Designing a minibinder against GrpE

How does a small protein hold on to a surface that is mostly oily but dotted with charges? The site on protein GrpE from Erysipelotrichales is largely helical, with aliphatic and aromatic side chains alongside a few acidic and basic ones. A binder has to cover the nonpolar surface with side chains of suitable shape while leaving the charged groups either water or a partner.

The target sequence is: MQDEKKIVKEENAVPEEAQEEAVPKESEADTEVTQEESAEAEKKPRKEKKLFKKDRTAELEAKIAELEQALADQKNAYYKAYADTENLKKRLHAEAETTRKYRIQSFALELLPILDALERALAVPSEDENIQNYVKGFEMIHDQLVGILEKEGVKEIDALNKPFDHNYHQALMQEPVEGVESGIVVEVLQKGYMLKDRVLRAALVKVSE

The starting binder, a 66-residue design that meets the site with two helices and the loop between them, is: SDEEQLEAIFYELLDILRPTDNPEIKAIARRVMSFVLRLIEAAARERARRGGGGSSAAELRRLFRQ

Folding the sequences together gives this model.
């Protein structure tokens, strides 16, 4: 757990510092005509000198702009790749969690009918002392199976003596019950279950009329 | 009756076992089926002691072994 968080944080934190050394920037030059014409008050070559300086200045300024654009492009490409990588990691993590959830859900849905059958078998009375150790053993197995389900976030819906709620319960029958308000679950005929916040199976119940 | 209820439970478990591919589910189902079968056998012995006839336990044991 902690190692995963540390790895994720490192990858999220990298980008800023790597930009600094793209360009040794000595060529500062300016596209403009240089203002050194005061030295040219001497000669006709002044025009060629001015033109030569202007050409050199313009060339250096164009190179600076080109390098600045390339730096910006490379920086943008880096940040895009970084963002794409972070988004991919989030998607891979989310897909892994979804896959795990489906595995847990699928296992629980296959186990619940077996658990129901075990519970019904345990409810059948037996007076044969020779099998009481087996009955006790399977009561323990039942409790272990319930514990495994609870560890994975699968819990029984607490329906008995609660108001009927069609989001969590399915009423198979209604019956007047003395001393009980209408619309109360008076018997759980088949247990319902939640996986965390979602209903895996509604409880099958008898409701007071 | 109790024996008939247990036999129904056994067949329900068999119907669960046949289509499942998950070996953990198969193992759990088979363990519960074995328990139910022992309960059926105990019920059959009790019925025989009272003079009752007939039991499906041997047939169910053969099905369990498949």
């Amino acid at each position: 757990m902690q190692d995963e968080k540390k790895i994720v944080k490192e990858e999220n934190a990298v980008p800023e510092e790597a930009q600094e050394e793209a360009v040794p920037k000595e060529s500062e030059a300016d596209t403009e005509v240089t203002q050194e014409e005061s030295a040219e008050a001497e000669k006709k070559p002044r025009k060629e000198k001015k033109l030569f300086k202007k050409d050199r200045t313009a060339e250096l300024e164009a190179k600076i702009a080109e390098l600045e654009q390339a730096l910006a492009d490379q920086k943008n490409a880096y940040y895009k790749a970084y963002a794409d990588t972070e988004n991919l990691k989030k998607r891979l993590h989310a897909e892994a969690e979804t896959t795990r959830k489906y595995r847990i859900q699928s296992f629980a849905l296959e186990l619940l009918p077996i658990l129901d059958a075990l519970e019904r078998a345990l409810a059948v009375p037996s007076e044969d002392e020779n099998i009481q150790n087996y009955v006790k053993g399977f009561e323990m197995i039942h409790d272990q199976l319930v514990g495994i389900l609870e560890k994975e976030g699968v819990k029984e819906i607490d329906a008995l003596n609660k108001p009927f709620d069609h989001n969590y319960h399915q009423a198979l029958m209604q019956e007047p019950v003395e001393g009980v308000e209408s619309g109360i679950v008076v018997e759980v005929l088949q247990k319902g279950y939640m996986l965390k916040d979602r209903v895996l199976r509604a409880a099958l119940v008898k409701v007071s009329e | 009756s109790d024996e008939e209820q247990l036999e129904a439970i056994f067949y329900e478990l068999l119907d669960i076992l046949r289509p499942t591919d998950n070996p953990e589910i198969k193992a759990i189902a088979r363990r519960v089926m074995s328990f139910v079968l022992r309960l059926i056998e105990a019920a059959a012995r009790e019925r025989a002691r009272r003079g009752g006839g007939g039991s499906s336990a041997a047939e169910l044991r053969r099905l369990f072994r498949q």

All structures here are computed, and every verdict on binding is a prediction drawn from the modeled interface, with nothing measured. Each trial makes one mutation in the reference, the best design so far, which at first is the starting binder.

Trial 1. What does N22I do in the binder's connecting loop? Prediction: it scores below the reference. N22 only grazes the target's F107 and E110, and with isoleucine the complex has no reliable modeled arrangement. An oily side chain might seem a good neighbor for F107, but it cannot hydrogen-bond as asparagine can, and it may suit the loop's shape less well.

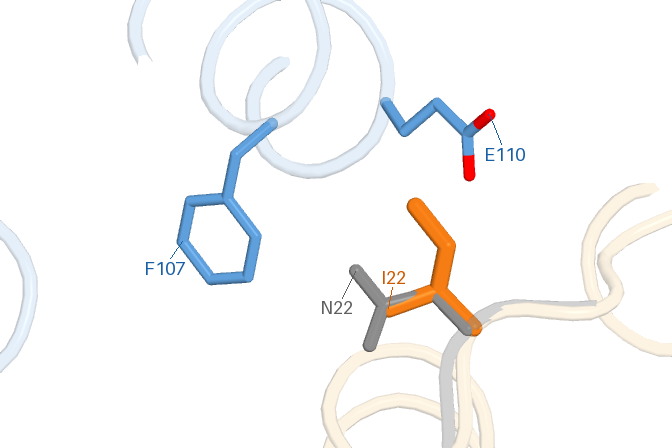
N22I beside the target's F107 and E110, with the old side chain in gray, the new one in orange and target residues in blue. The close-ups each come from a single predicted structure, whose polar contacts are dashed; the text goes by what most predictions agree on, which may be fewer bonds.

Trial 2. How does the binder's second helix respond to F35I? Prediction: binding weakens greatly. F35 lies against a broad nonpolar patch made of the target's L118, A121, L122, V135 and F138, and the mutant cannot be placed on the target with confidence. Isoleucine is hydrophobic too, so the likely issue is that a shorter, branched side chain cannot cover what the flat ring covers.

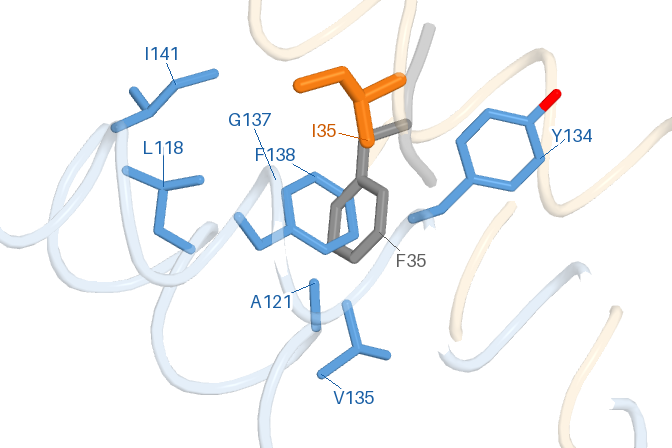
F35I among the target's L118, A121, Y134, V135, F138 and I141.

Trial 3. What comes of I9L, a swap between isomers in the first helix? Prediction: it strengthens binding, and the mutant becomes the reference. Both side chains rest on the target's A117, R120 and A121, so a change of partners is not the explanation. Leucine branches one carbon farther from the backbone, which generally suits a helix and may fit better against these two alanines and the arginine's nonpolar stem.

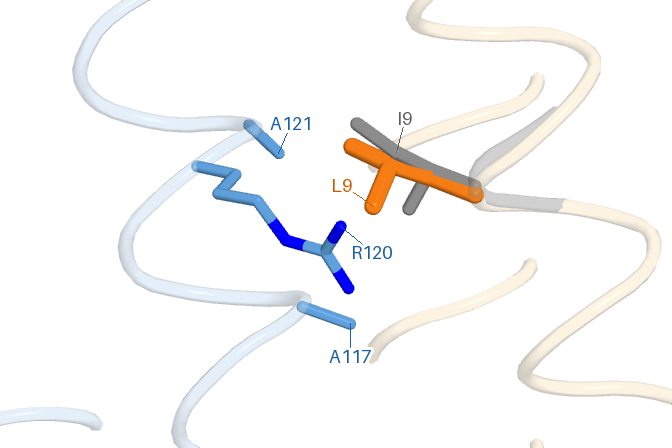
I9L next to the target's A117, R120 and A121.

Trial 4. What happens when A42M lengthens a side chain in the second helix? Prediction: the design scores far below the reference. A42 sits against the target's D128 and I131, whereas methionine meets N130 and I131. The binder's R38 loses its hydrogen bond to the target's Y134, and the binder's L39 trades A121 and I131 for Y134. The binder's E46 also ends up near the like-charged D128. The extra bulk seems to displace this stretch of helix.

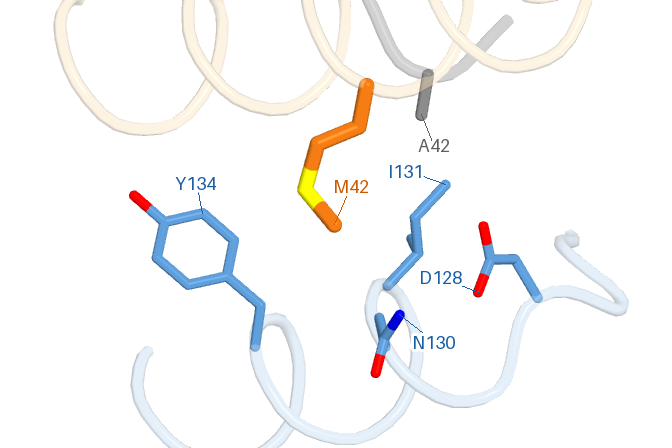
A42M with the target's D128, N130, I131 and Y134.

Trial 5. How does I25P fare, early in the second helix? Prediction: it weakens binding sharply. I25 touches the target's F107, E110 and L111, and proline no longer reaches L111. Elsewhere, the binder's L13 and V32 both lose the target's I114, and its T20 loses a hydrogen bond to E110. Proline's short reach and constrained backbone could each contribute to this wider loosening.

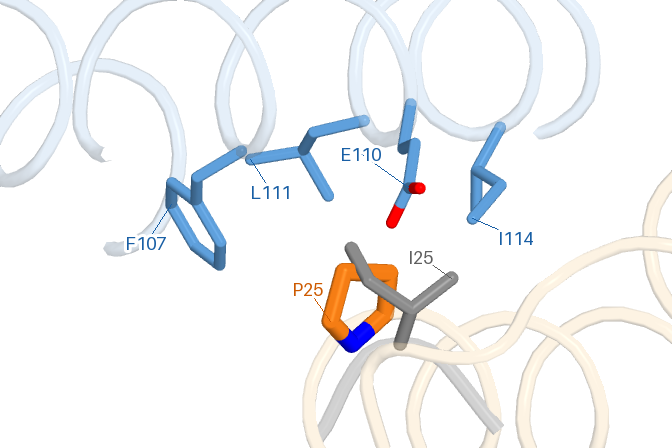
I25P near the target's F107, E110, L111 and I114.

Trial 6. Where does L6I, in the first helix, leave the design? Prediction: far below the reference. L6 nestles against the target's A121 and V124, while the isoleucine version yields no trustworthy model of the complex. As at position 9, leucine is favored over its isomer, perhaps because branching next to the backbone puts the bulk where it fits less well.

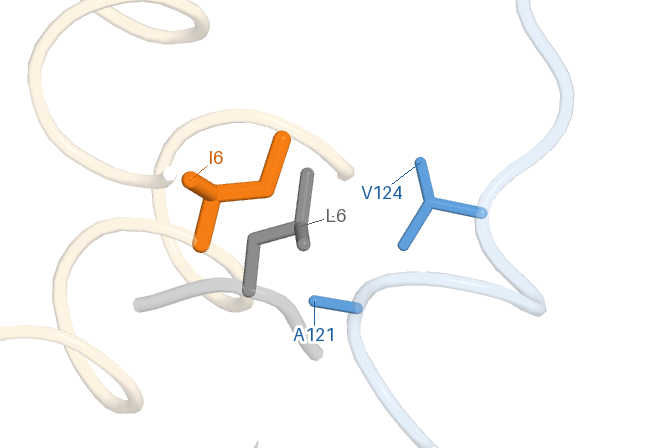
L6I alongside the target's A121 and V124.

Trial 7. What is the effect of one more carbon in the second helix, through V32I? Prediction: binding weakens. Valine and isoleucine both contact the target's I114 and L118, so the contacts alone do not explain the drop. One possibility is that valine already fills the available space.

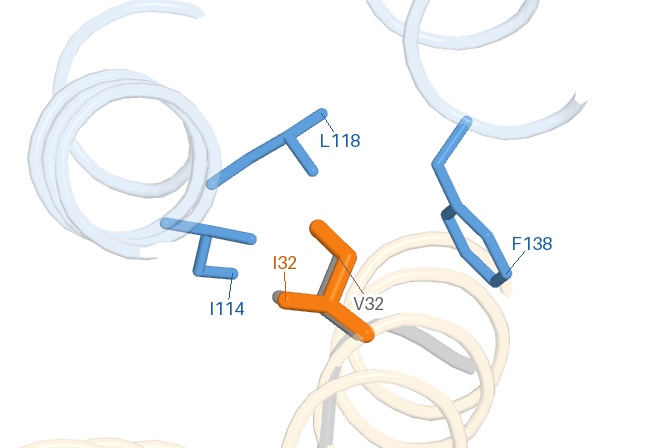
V32I facing the target's I114, L118 and F138.

Trial 8. What follows from A27F, which adds an aromatic ring to the second helix? Prediction: it scores above the reference and replaces it, so L9 and F27 are both carried forward. Neither alanine nor phenylalanine has a steady contact with the target here. The new contact belongs to the binder's R31, one helical turn away, which now leans on the target's F138. The ring may act indirectly, by positioning that arginine or its helix.

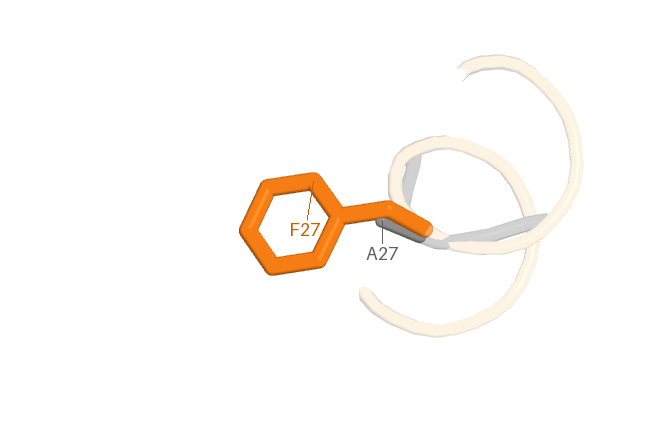
A27F, with no target residue close enough to be drawn.

Trial 9. What about L37I, farther along the same helix? Prediction: binding is essentially unchanged, and the reference stays. Neither side chain has a lasting contact with the target. The binder's E46 gains hydrogen bonds to the target's S126 and to the backbone of E127 and D128, yet no advantage follows. Exposed hydrogen bonds may do little more than replace those already made with water.

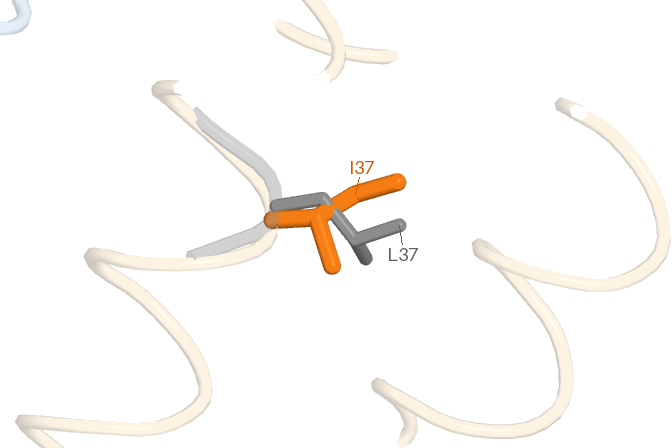
L37I, with no target residue near enough to appear.

Trial 10. How does I16L play out in the first helix? Prediction: it scores below the reference. Leucine keeps isoleucine's contacts with the target's P113 and I114, but the binder's R31 comes away from F138. A small change of shape may alter how the two helices sit together on the target. The predicted preference for leucine at positions 6 and 9 is therefore no general rule.

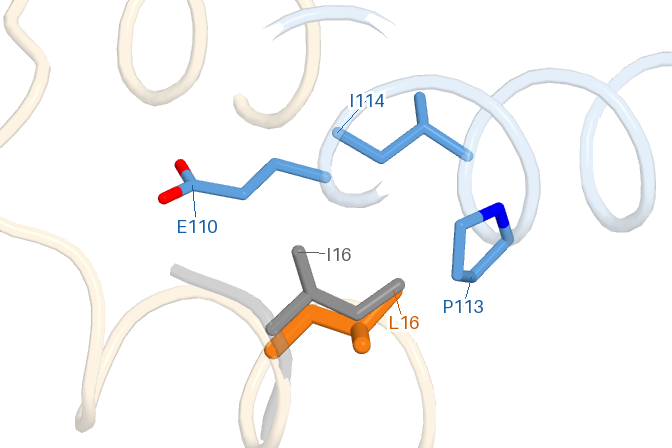
I16L by the target's E110, P113 and I114.

Trial 11. What does V32I do now that F27 is present? Prediction: it weakens binding by a wide margin. Valine contacts the target's I114 and L118, but isoleucine this time keeps only L118, and the binder's R31 loses F138. The larger side chain scores lower in both backgrounds, which supports the idea of a space sized for valine.

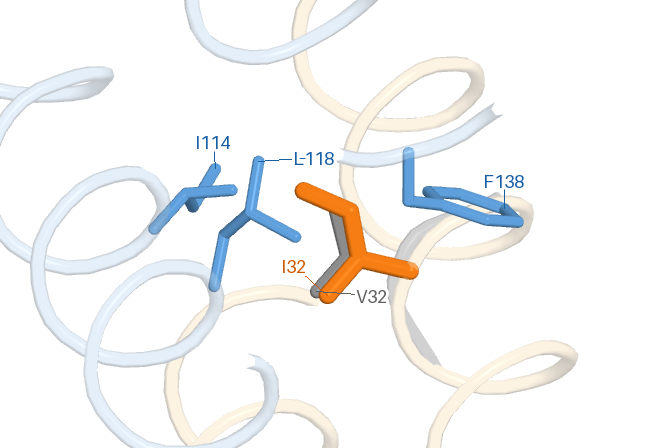
V32I in the F27 background, with the target's I114, L118 and F138.

Trial 12. What if L9I restores the starting residue while F27 remains? Prediction: the design falls below the reference. The target partners are still A117, R120 and A121, although the contact between the binder's R31 and the target's F138 disappears. Leucine is thus favored with or without F27, and F27 alone does not appear enough to hold R31 against the target.

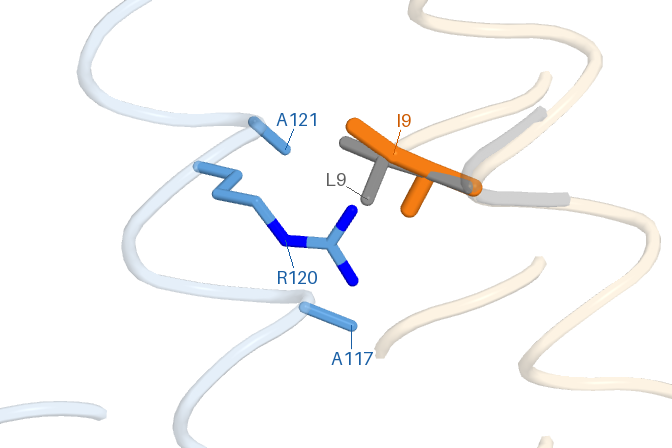
L9I beside the target's A117, R120 and A121.

Trial 13. What results from trimming a side chain with I25A? Prediction: binding weakens substantially. Of isoleucine's target partners F107, E110 and L111, alanine retains only F107. The binder's L6 loses A121, its L13 loses I114, and its T20 loses the hydrogen bond to E110. The binder's D21 and N22 form backbone hydrogen bonds to E110 instead, but D21 also brings a like charge close to it. Since alanine suits helices and still fares poorly, as proline does, the shared problem is probably the missing nonpolar bulk.

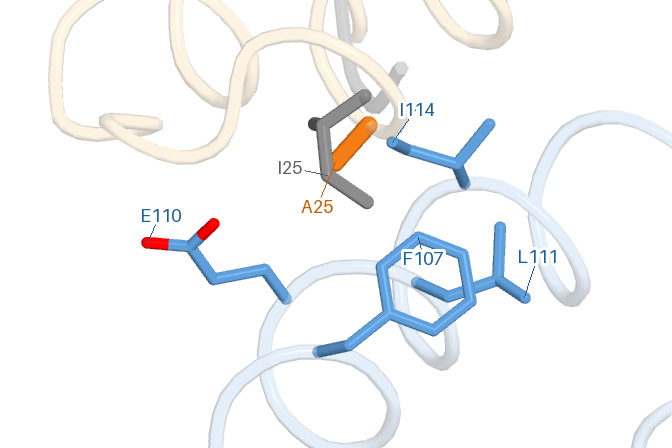
I25A with the target's F107, E110, L111 and I114.

Trial 14. How does a ring in the first helix, L9F, compare? Prediction: it scores below the reference. Phenylalanine keeps the target's R120 and A121 but gives up A117, and the binder's R31 again parts from F138. With both isoleucine and phenylalanine behind leucine, this position seems to depend on shape more than on the amount of nonpolar surface.

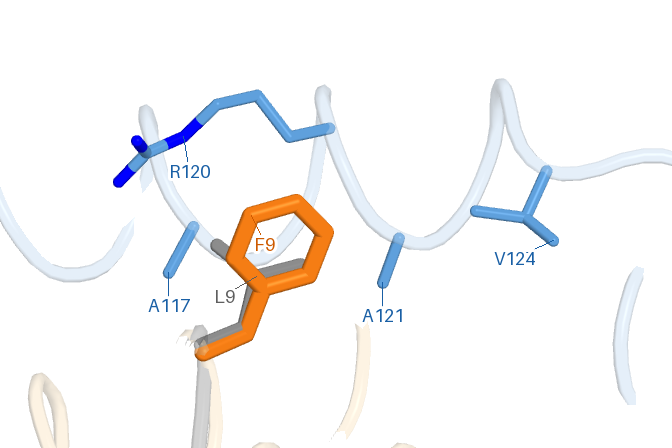
L9F near the target's A117, R120, A121 and V124.

Trial 15. What does V36L bring to the second helix? Prediction: a large loss of binding. Valine and leucine each just brush the target's A121, so the interface contacts offer no explanation. The larger side chain might disturb packing within the binder itself.

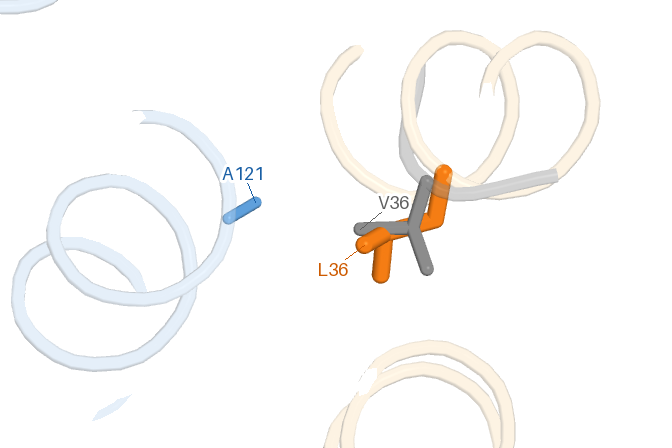
V36L close to the target's A121.

Trial 16. And what of F35E, which puts a charge in the second helix? Prediction: it scores far below the reference. In the reference, F35 contacts the target's L118, A121, L122, Y134, V135 and F138, whereas glutamate leaves no dependable binding arrangement. Burying a carboxylate among these residues would be costly. Uncharged isoleucine also fares very poorly here, so the loss of the broad ring probably matters as well.

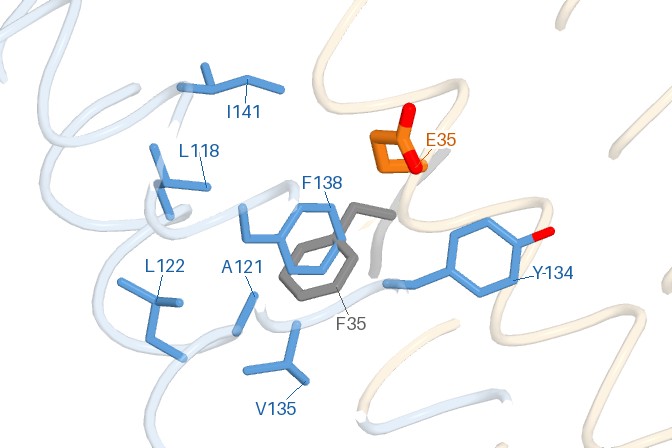
F35E amid the target's L118, A121, L122, Y134, V135, F138 and I141.

The best design overall carries I9L and A27F. It scores far above the starting binder in predicted binding, and its interface is modeled with confidence.

Its sequence is: SDEEQLEALFYELLDILRPTDNPEIKFIARRVMSFVLRLIEAAARERARRGGGGSSAAELRRLFRQ

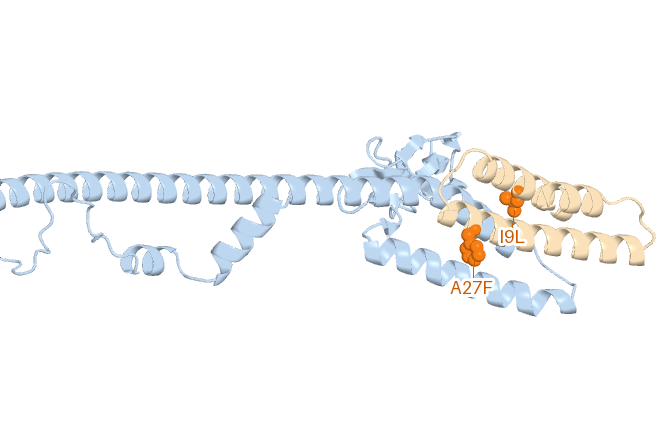
The whole final complex, with the target in pale blue, the binder in pale orange and the side chains that differ from the start as orange spheres.

So what does this target want from a binder? The predictions favor nonpolar side chains closely matched to each spot. On the binder's second helix, that means the aromatic F35 on the patch around the target's L118 and F138, the bulky I25 on F107 and L111, and the compact V32 on I114 and L118. On the first helix, they favor leucine at positions 6 and 9, both by the target's A121, and isoleucine at 16, by P113 and I114. Away from direct contact, they favor F27, possibly through the binder's R31.

Polar contacts border this core in the model: the binder's E12 and R45 form salt bridges with the target's R120 and D128, and its T20 and R38 hydrogen-bond to E110 and Y134. None of these binder residues is mutated, so their individual worth is untested.

The predictions argue against shrinking position 25, replacing the ring at 35 with a branched or charged side chain, enlarging positions 9, 32, 36 or 42, and putting isoleucine in the loop at 22. They also warn against treating leucine and isoleucine as interchangeable wherever they touch the target.